# Reading an antibody interface with a pterin dehydratase

The target is a putative pterin-4-alpha-carbinolamine dehydratase from Nonomuraea, possibly a single domain of that protein.

Target sequence: MWTQHDNEIRRTVEAPDFLTAIRIVDEIAVEAERLNHHPDIDIRWRKLHLVLTTHDAGGLTDLDYRLAEIIDGIAAKHGA

The binder is an antibody Fv with heavy and light chains, numbered sequentially along each chain.

Starting design: VH: DVQLQESGPGLVKPSQSLSLTCTVTGYSIKQLRLYNWIRQFPGNKLEWMGYIVFAGNTYYNPSLKSRISITRDTSKNQFFLQLNSVTTEDTATYYCAISLGDTGYWGQGTLVTVSA VL: DIVLTQSPTIMSVSPGEKVTLTCSASSSVNSNAFYWYQQKPGSSPKVWIYSSSNLASGVPARFSGSGSGTSYSLTISSMEAEDAASYFCLQMSSNPFTFGGGTKLELK

Modelled complex:
């Protein structure tokens, strides 16, 4: 699901439709603001290409894991 | 239950390499987490040494980068520390740990003494 | 490197007194990547407060954490004998991850 690419982890989430993809993004945004830690999000119709890293650390931290688990839960909730 | 156990020689001579094993039970080291080595010096100061991630990539404290290597064997559910060219200043209790956050697990620690 | 400074190195407190331990950072730290650890002699460190203010499982309610940016604190509302231990702060906001030097909290 999540794969390692250099100093970051990536996942593609495929939602059932575009409106669901946007709802997933909106829910991710709420959690990202709460953690003060944000993914890169690239929206391609109903596909979300997500990237997590901690730039100041030059790699991964526990924040990346916490947000990855939150994202996985949000995706599962919406049938993705 | 999750358990981490450090093992390896307790005495190492200066200029040689320190090698330790972290054996993990009750938790797969393939899980999406950081797998860390930390040491505690006499006088209780703690230093994060580095981690290996679930995919096998490593990240090291810059102060140790030329001397440190962290590796793993997922089939044995173990990860390893190697520290080269040790001096008496490397005498410390060495810990392995999974995550350092809210669900972190630490080993009991093993003392490594560097002495002629 | 972000330097975390804890002072004093040793603090002696009477039972029932309020305790405040401080940790200052040399530059700003994401408070969600800021932690407090408790360590008793002969044991490994244990996460005590995570994300600067959330109590780890099993931590008594008399403990609290606060802070942001460069200034963080751990408070014990009423000191108990079992609280005597060393306390370390940790940041994982920037590489390398760094611990404070610790404060040994003793019962007077």
């Amino acid at each position: 699901m999540w794969t390692q690419h250099d100093n970051e982890i990536r996942r593609t989430v495929e939602a059932p439709d575009f409106l669901t993809a946007i709802r997933i993004v909106d829910e991710i945004a709420v959690e990202a603001e709460r953690l003060n830690h944000h993914p890169d999000i690239d929206i391609r119709w109903r596909k979300l290409h997500l990237v997590l890293t901690t730039h100041d650390a030059g790699g991964l931290t526990d924040l990346d894991y916490r947000l990855a688990e939150i994202i996985d839960g949000i995706a599962a909730k919406h049938g993705a | 239950d999750v358990q981490l156990q450090e093992s390896g020689p307790g005495l190492v001579k200066p200029s040689q390499s320190l090698s330790l094993t972290c054996t993990v039970t009750g938790y797969s080291i393939k899980q999406l987490r950081l797998y860390n080595w930390i040491r505690q010096f006499p006088g209780n100061k703690l230093e994060w040494m580095g981690y290996i991630v679930f995919a096998g990539n490593t990240y090291y404290n810059p102060s140790l980068k030329s001397r440190i290597s962290i590796t793993r064997d997922t089939s044995k559910n173990q990860f390893f520390l190697q520290l080269n060219s040790v001096t008496t200043e490397d005498t410390a209790t060495y810990y392995c740990a999974i995550s350092l956050g809210d669900t972190g697990y630490w080993g009991q620690g093993t003392l490594v003494t560097v002495s002629a | 490197d972000i330097v975390l400074t804890q002072s004093p190195t040793i603090m002696s407190v009477s039972p029932g007194e309020k305790v405040t331990l401080t940790c200052s950072a040399s530059s700003s730290v994401n408070s969600n990547a800021f932690y407090w650890y408790q360590q008793k002699p002969g044991s490994s460190p244990k996460v005590w407060i995570y994300s600067s203010s959330n109590l780890a499982s099993g931590v008594p309610a008399r403990f609290s954490g606060s802070g942001s940016g460069t200034s963080y604190s751990l408070t014990i509302s009423s000191m108990e004998a079992e609280d005597a231990a060393s306390y370390f702060c940790l940041q994982m906001s920037s590489n390398p991850f760094t611990f404070g030097g610790g404060t040994k909290l003793e019962l007077k």

The target site spans the N-terminal stretch from Trp2 to Asn7, the segment from Arg34 to Asn36, and the loops and helices between Thr54 and Glu69. All structures and binding outcomes here come from computational prediction, and none is measured. Each mutant is made from, and compared with, the running best, initially the starting design.

## Heavy tyrosine 59 to asparagine, light serine 94 to threonine

What follows from shrinking a CDR-H2 side chain while adding a methyl group in CDR-L3?

Prediction: The pair is expected to enhance affinity and becomes the running best. Heavy Tyr59 hydrogen-bonds to target Gln4, Asn7 and the Asp6 backbone, whereas Asn59 bonds to the target Ala57 backbone. Light Thr94 loses serine's bond to the target Asp56 backbone, and heavy Phe54 leaves target Ile9. More hydrogen bonds evidently need not mean a better design.

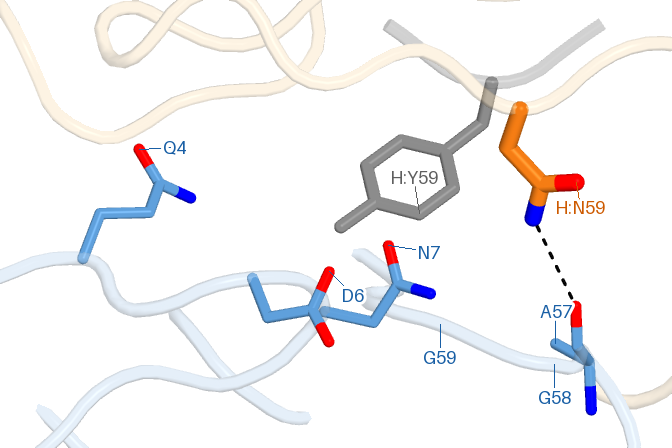
Heavy tyrosine 59 to asparagine near target Gln4, Asp6, Asn7 and Ala57, with the old side chain gray, the new one orange and target residues blue. Dashes in these pictures mark polar contacts in a single prediction; a bond that most other predictions lack is treated as absent in the text.

## Light threonine 94 to serine

What happens when this CDR-L3 position alone reverts?

Prediction: Serine is predicted to be tolerated, with no real change, so Thr94 stays. Threonine only grazes target Asp56 and Ala57, while serine rests against Asp56. Since either serves, the earlier gain probably comes from heavy Asn59.

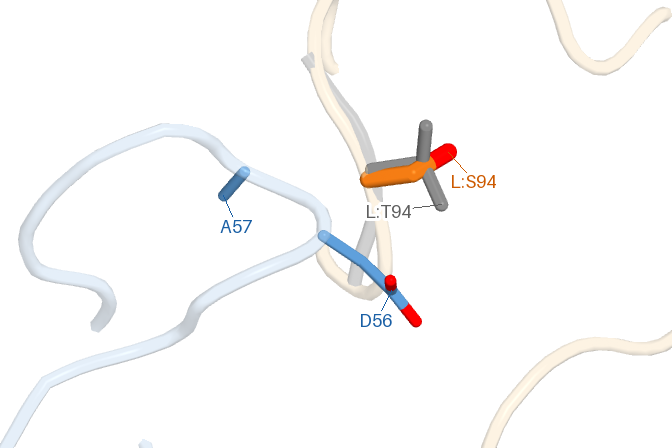
Light threonine 94 to serine beside target Asp56 and Ala57.

## Light asparagine 95 to methionine

How does a longer, nonpolar side chain fare next door?

Prediction: Methionine is predicted to impair binding and is dropped. Light Asn95 touches target Ala57 and makes a backbone-to-backbone hydrogen bond with Asp56. Methionine contacts Ala57 and Gly59 but lacks that bond, and heavy Asn59 loses its own bond to Ala57. The extra length may crowd this target loop.

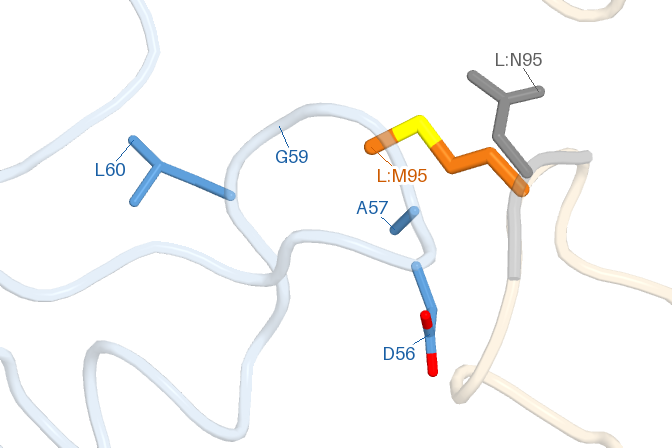
Light asparagine 95 to methionine among target Asp56, Ala57, Gly59 and Leu60.

## Light serine 51 to alanine, light phenylalanine 97 to glutamine

What if CDR-L2 gives up a hydroxyl and CDR-L3 trades a ring for an amide?

Prediction: This mutant is predicted to destabilize the complex, and neither edit is kept. Ala51 cannot make serine's hydrogen bond to target Arg66, and Gln97 abandons phenylalanine's contact with target Thr61. Heavy Leu34, Asn59 and Gly101 also lose contacts, and new ones from light Asn30 and Asn95 apparently fail to compensate. Either edit could be responsible.

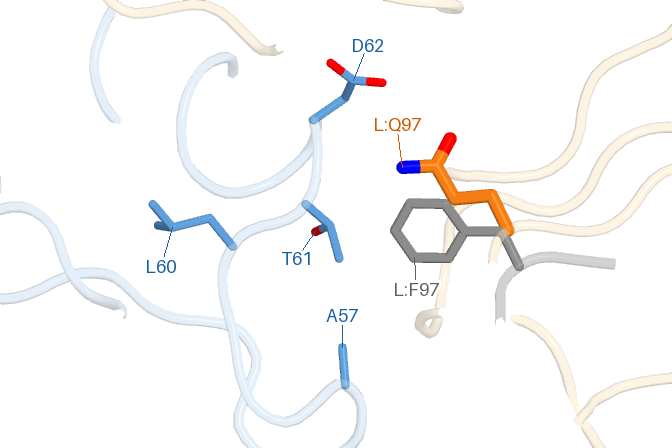
Light phenylalanine 97 to glutamine near target Leu60, Thr61 and Asp62.

## Heavy leucine 34 to proline, heavy asparagine 59 to tyrosine

How does a proline in CDR-H1 combine with the original tyrosine in CDR-H2?

Prediction: The combination is predicted to be severely damaging and is discarded. In the running best, heavy Leu34 lies against target Leu60, Thr61 and Tyr65, and Asn59 bonds to target Ala57. The mutant cannot be placed reliably, so its contacts are unknown. Tyr59 is accommodated in the starting design, which casts more suspicion on proline.

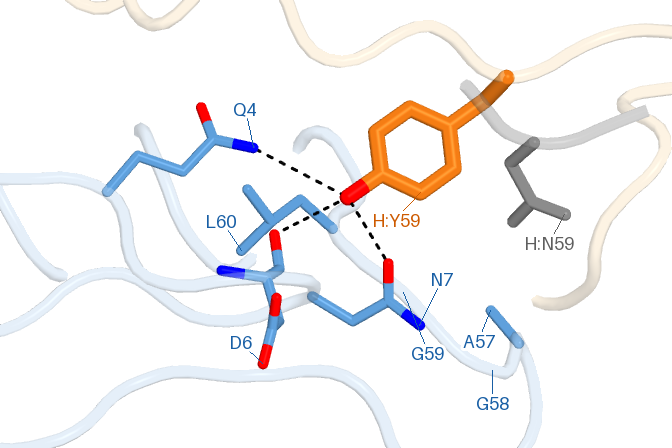
Heavy asparagine 59 to tyrosine near target Gln4, Asp6, Asn7 and Ala57.

## Heavy alanine 55 to glycine

Does this CDR-H2 methyl group matter?

Prediction: Its removal is expected to leave affinity about the same, and the running best stands. Alanine touches target Gln4, which glycine scarcely reaches, so that contact seems to contribute little.

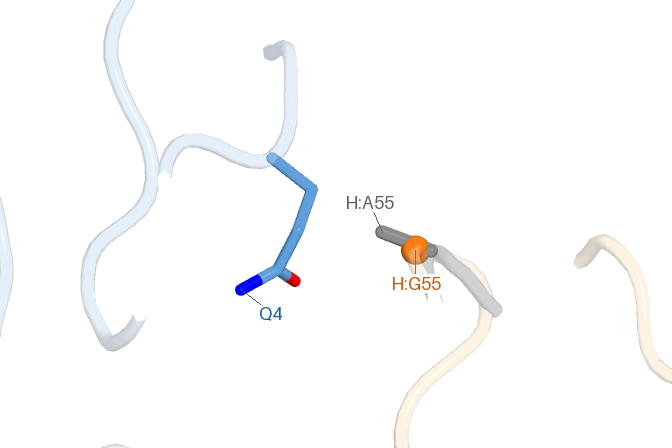
Heavy alanine 55 to glycine beside target Gln4.

## Light phenylalanine 97 to leucine

Can an aliphatic side chain stand in for this CDR-L3 ring?

Prediction: Leucine is expected to reduce affinity sharply, so Phe97 remains. Like glutamine, it fails to hold target Thr61. Again heavy Leu34 leaves target Leu60, and heavy Asn59 and Gly101 lose hydrogen bonds to target Ala57 and Asp62, although heavy Phe54 gains contact with target Ile9 and Tyr65. Hydrophobicity alone appears insufficient, and the ring may help seat both chains.

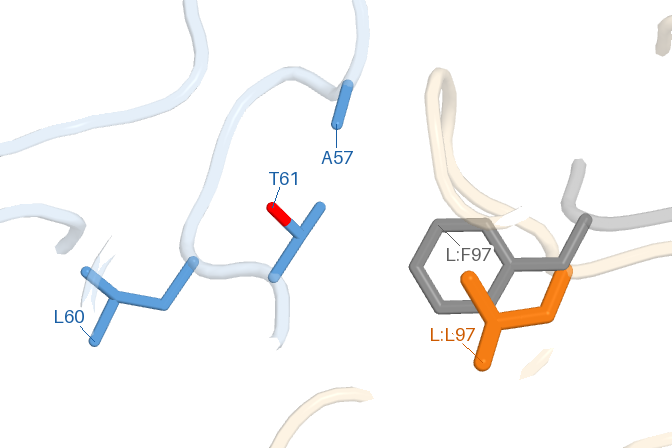
Light phenylalanine 97 to leucine near target Ala57, Leu60 and Thr61.

## Light asparagine 95 to serine

What does a smaller polar residue do at this CDR-L3 position?

Prediction: Serine is predicted to be tolerated without benefit, and Asn95 stays. Contact with target Ala57 survives, while the backbone bond to Asp56 goes. Losing that bond is therefore unlikely to explain methionine's result, and side-chain size is the more plausible cause.

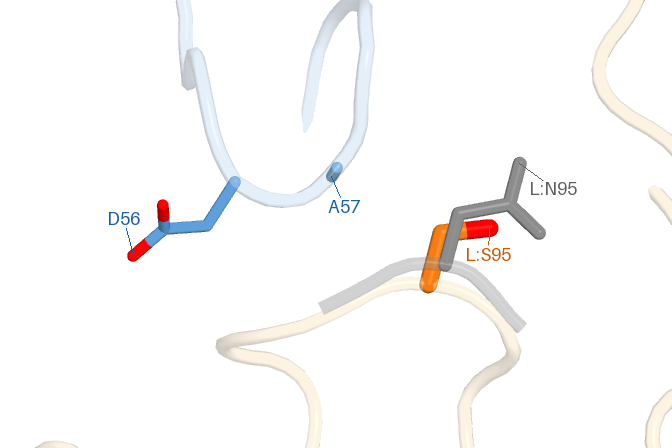
Light asparagine 95 to serine beside target Asp56 and Ala57.

## Heavy leucine 32 to alanine, light alanine 33 to phenylalanine

What happens when CDR-H1 loses bulk and CDR-L1 gains it?

Prediction: These edits are predicted to destabilize the complex greatly and are set aside. Heavy Leu32 normally nestles against target Trp2 and Tyr65, and light Ala33 against target Leu63. No dependable binding arrangement emerges for the mutant. Lost contact with the aromatic rings, crowding at Leu63, or both could explain this.

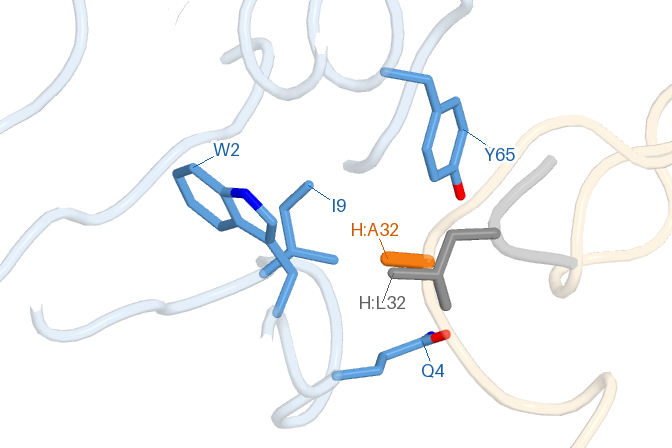
Heavy leucine 32 to alanine near target Trp2 and Tyr65.

## Heavy leucine 34 to phenylalanine, heavy valine 53 to leucine

How does the interface respond to larger hydrophobic residues in CDR-H1 and CDR-H2?

Prediction: The pair is predicted to impair binding severely, and the running best is unchanged. Heavy Leu34 already meets target Leu60, Thr61 and Tyr65, and Val53 meets target Gln4. The mutant's position on the target is uncertain. Overfilling is plausible, but neither edit can be singled out.

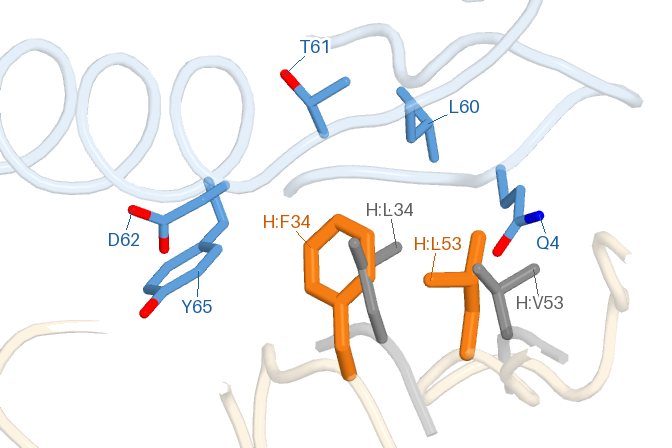
Heavy leucine 34 to phenylalanine and valine 53 to leucine near target Gln4, Leu60, Thr61 and Tyr65.

## Heavy alanine 55 to glutamate, light serine 93 to glutamine

What do longer polar side chains bring to CDR-H2 and CDR-L3?

Prediction: Together they are predicted to stabilize the complex, giving a new running best. Heavy Glu55 keeps alanine's contact with target Gln4. Light Ser93 only brushes target Thr54, Asp56 and Ala57, whereas Gln93 makes a backbone-to-backbone hydrogen bond with Ala57. Light Phe97 also reaches Ala57, while light Ala33 leaves target Leu63. CDR-L3 may sit better, though the credit belongs to the pair.

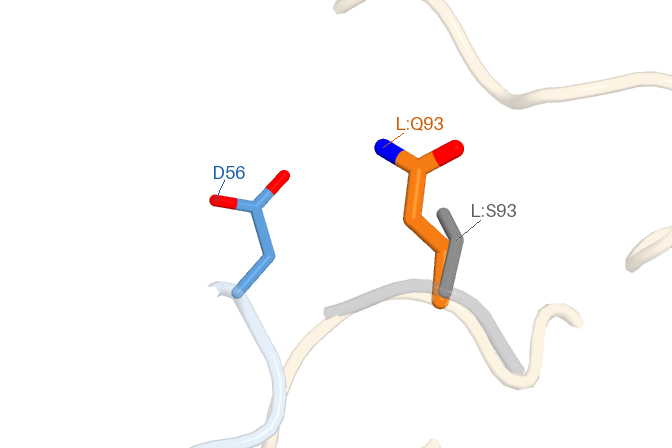
Light serine 93 to glutamine beside target Asp56.

## Heavy leucine 34 to proline

What does this CDR-H1 proline do alone?

Prediction: It is expected to reduce affinity greatly, and Leu34 is retained. Proline keeps contact with target Tyr65 but loses Leu60 and Thr61, and light Phe97 slips off target Ala57. Its short ring and constrained backbone probably cannot reproduce leucine's fit, which could also account for the earlier proline mutant.

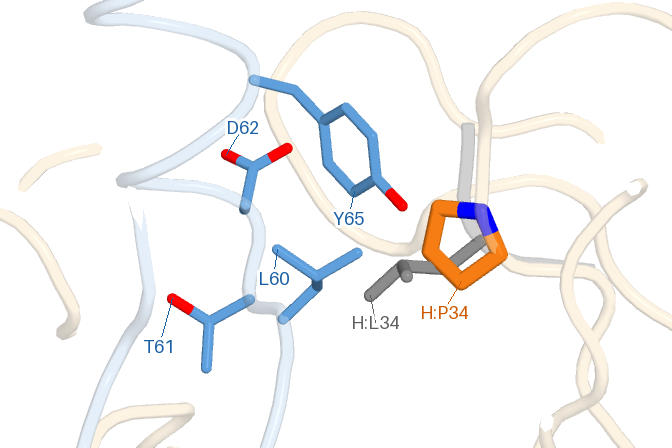
Heavy leucine 34 to proline among target Leu60, Thr61, Asp62 and Tyr65.

## Heavy tyrosine 51 to valine, light asparagine 95 to aspartate

What comes of removing a CDR-H2 ring while adding a negative charge to CDR-L3?

Prediction: The mutant is predicted to be highly damaging and is not kept. Heavy Tyr51 lies against target Leu60 and hydrogen-bonds to its backbone, while light Asn95 meets target Asp56 and Ala57. The mutant yields no trustworthy model of the complex. Valine lacks tyrosine's reach and hydroxyl, and aspartate might repel Asp56, but their effects cannot be separated.

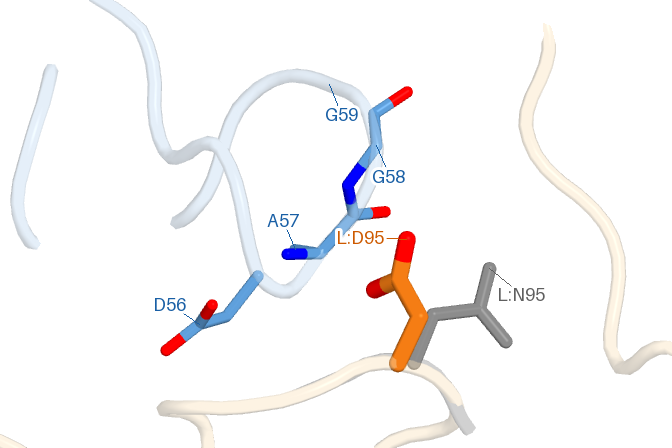
Light asparagine 95 to aspartate, laid onto the earlier design's pose near target Asp56, Ala57, Gly58 and Gly59.

## Light methionine 92 to serine

What happens when this CDR-L3 side chain becomes small and polar?

Prediction: Serine is predicted to improve binding, and this mutant becomes the running best. Methionine only skims target Thr61 and Asp62, and serine only Thr61. The notable gain lies elsewhere: heavy Ser99 now hydrogen-bonds to target Asp62, although light Phe97 leaves target Ala57. Removing methionine's bulk may give the carboxylate room to meet a polar partner.

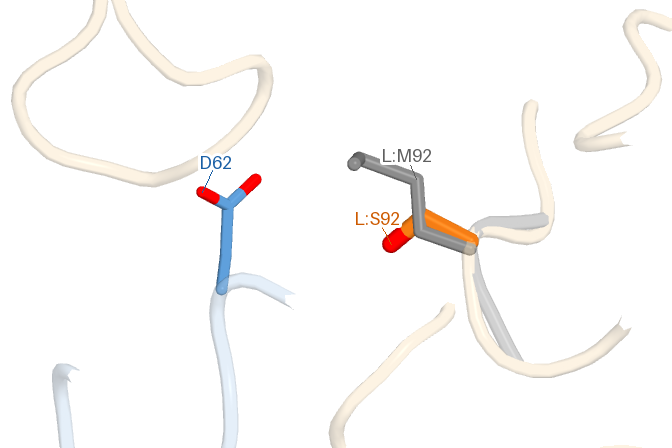
Light methionine 92 to serine near target Asp62.

## Heavy glutamine 31 to lysine, heavy valine 53 to threonine

Do a positive charge in CDR-H1 and a hydroxyl in CDR-H2 make a difference?

Prediction: The pair is expected to have little effect on affinity and is not adopted. Neither residue at heavy position 31 engages the target consistently. Thr53 keeps valine's contact with target Gln4 and adds a hydrogen bond to it. Heavy Arg33 and Phe54 gain contacts too, but heavy Asn57 loses its bond to the target Asp6 backbone, so the changes may cancel.

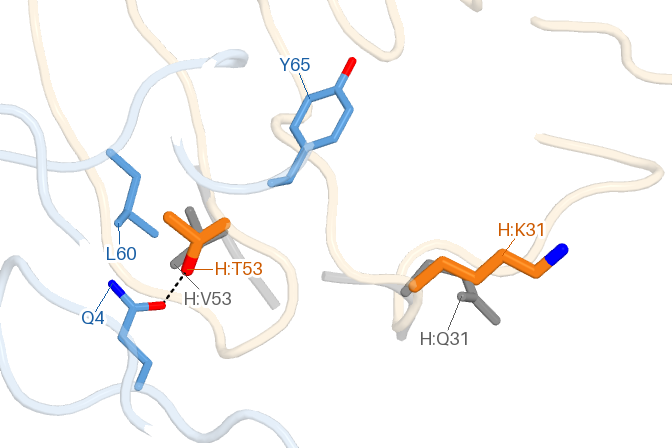
Heavy valine 53 to threonine and glutamine 31 to lysine, with target Gln4, Leu60 and Tyr65.

## Heavy serine 99 to asparagine

Can an amide take the place of this CDR-H3 hydroxyl?

Prediction: Asparagine is predicted to destabilize the complex, so Ser99 stays. It still touches target Asp62 but loses serine's hydrogen bond. Although an amide can donate such a bond, this longer side chain probably presents it at an unsuitable distance or angle.

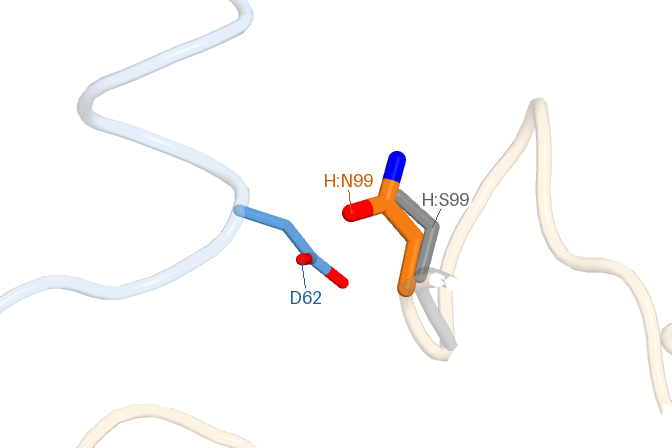
Heavy serine 99 to asparagine beside target Asp62.

## The final design and what the target wants

The best design overall carries heavy Asn59 and Glu55 with light Ser92, Gln93 and Thr94. It is predicted to improve binding greatly over the start, and its interface is modelled with confidence.

Final design: VH: DVQLQESGPGLVKPSQSLSLTCTVTGYSIKQLRLYNWIRQFPGNKLEWMGYIVFEGNTNYNPSLKSRISITRDTSKNQFFLQLNSVTTEDTATYYCAISLGDTGYWGQGTLVTVSA VL: DIVLTQSPTIMSVSPGEKVTLTCSASSSVNSNAFYWYQQKPGSSPKVWIYSSSNLASGVPARFSGSGSGTSYSLTISSMEAEDAASYFCLQSQTNPFTFGGGTKLELK

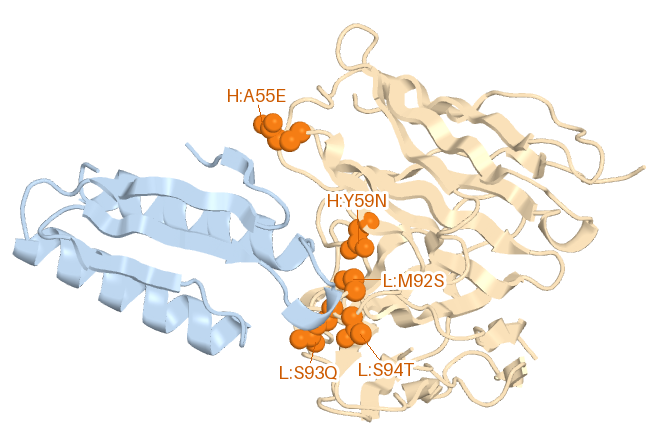
The whole final complex, with the target pale blue, the binder pale orange and side chains that differ from the start as orange spheres.

The predictions favor a closely fitted nonpolar center, with leucine at heavy 34 against target Leu60, Thr61 and Tyr65, and phenylalanine at light 97 against Thr61. Heavy Leu32 and Tyr51 also look worth keeping, though each is changed only in a pair.

Around this center, they favor compact hydrogen-bond partners: asparagine at heavy 59 for the target Ala57 backbone, and serine at heavy 99 for target Asp62, with a small residue at light 92 nearby. Light Gln93 and Asn95 hold the target backbone at Ala57 and Asp56. The final model also retains a salt bridge from heavy Arg33 to target Glu69, and hydrogen bonds from light Ser51 to target Arg66 and from light Asn30 and Asn32 to the target backbone between Arg34 and Asn36.

Heavy 55 and light 94 appear to allow some freedom. The predictions argue against proline at heavy 34, leucine at light 97, methionine at light 95 and asparagine at heavy 99, and suggest caution with added bulk where the fit is already close.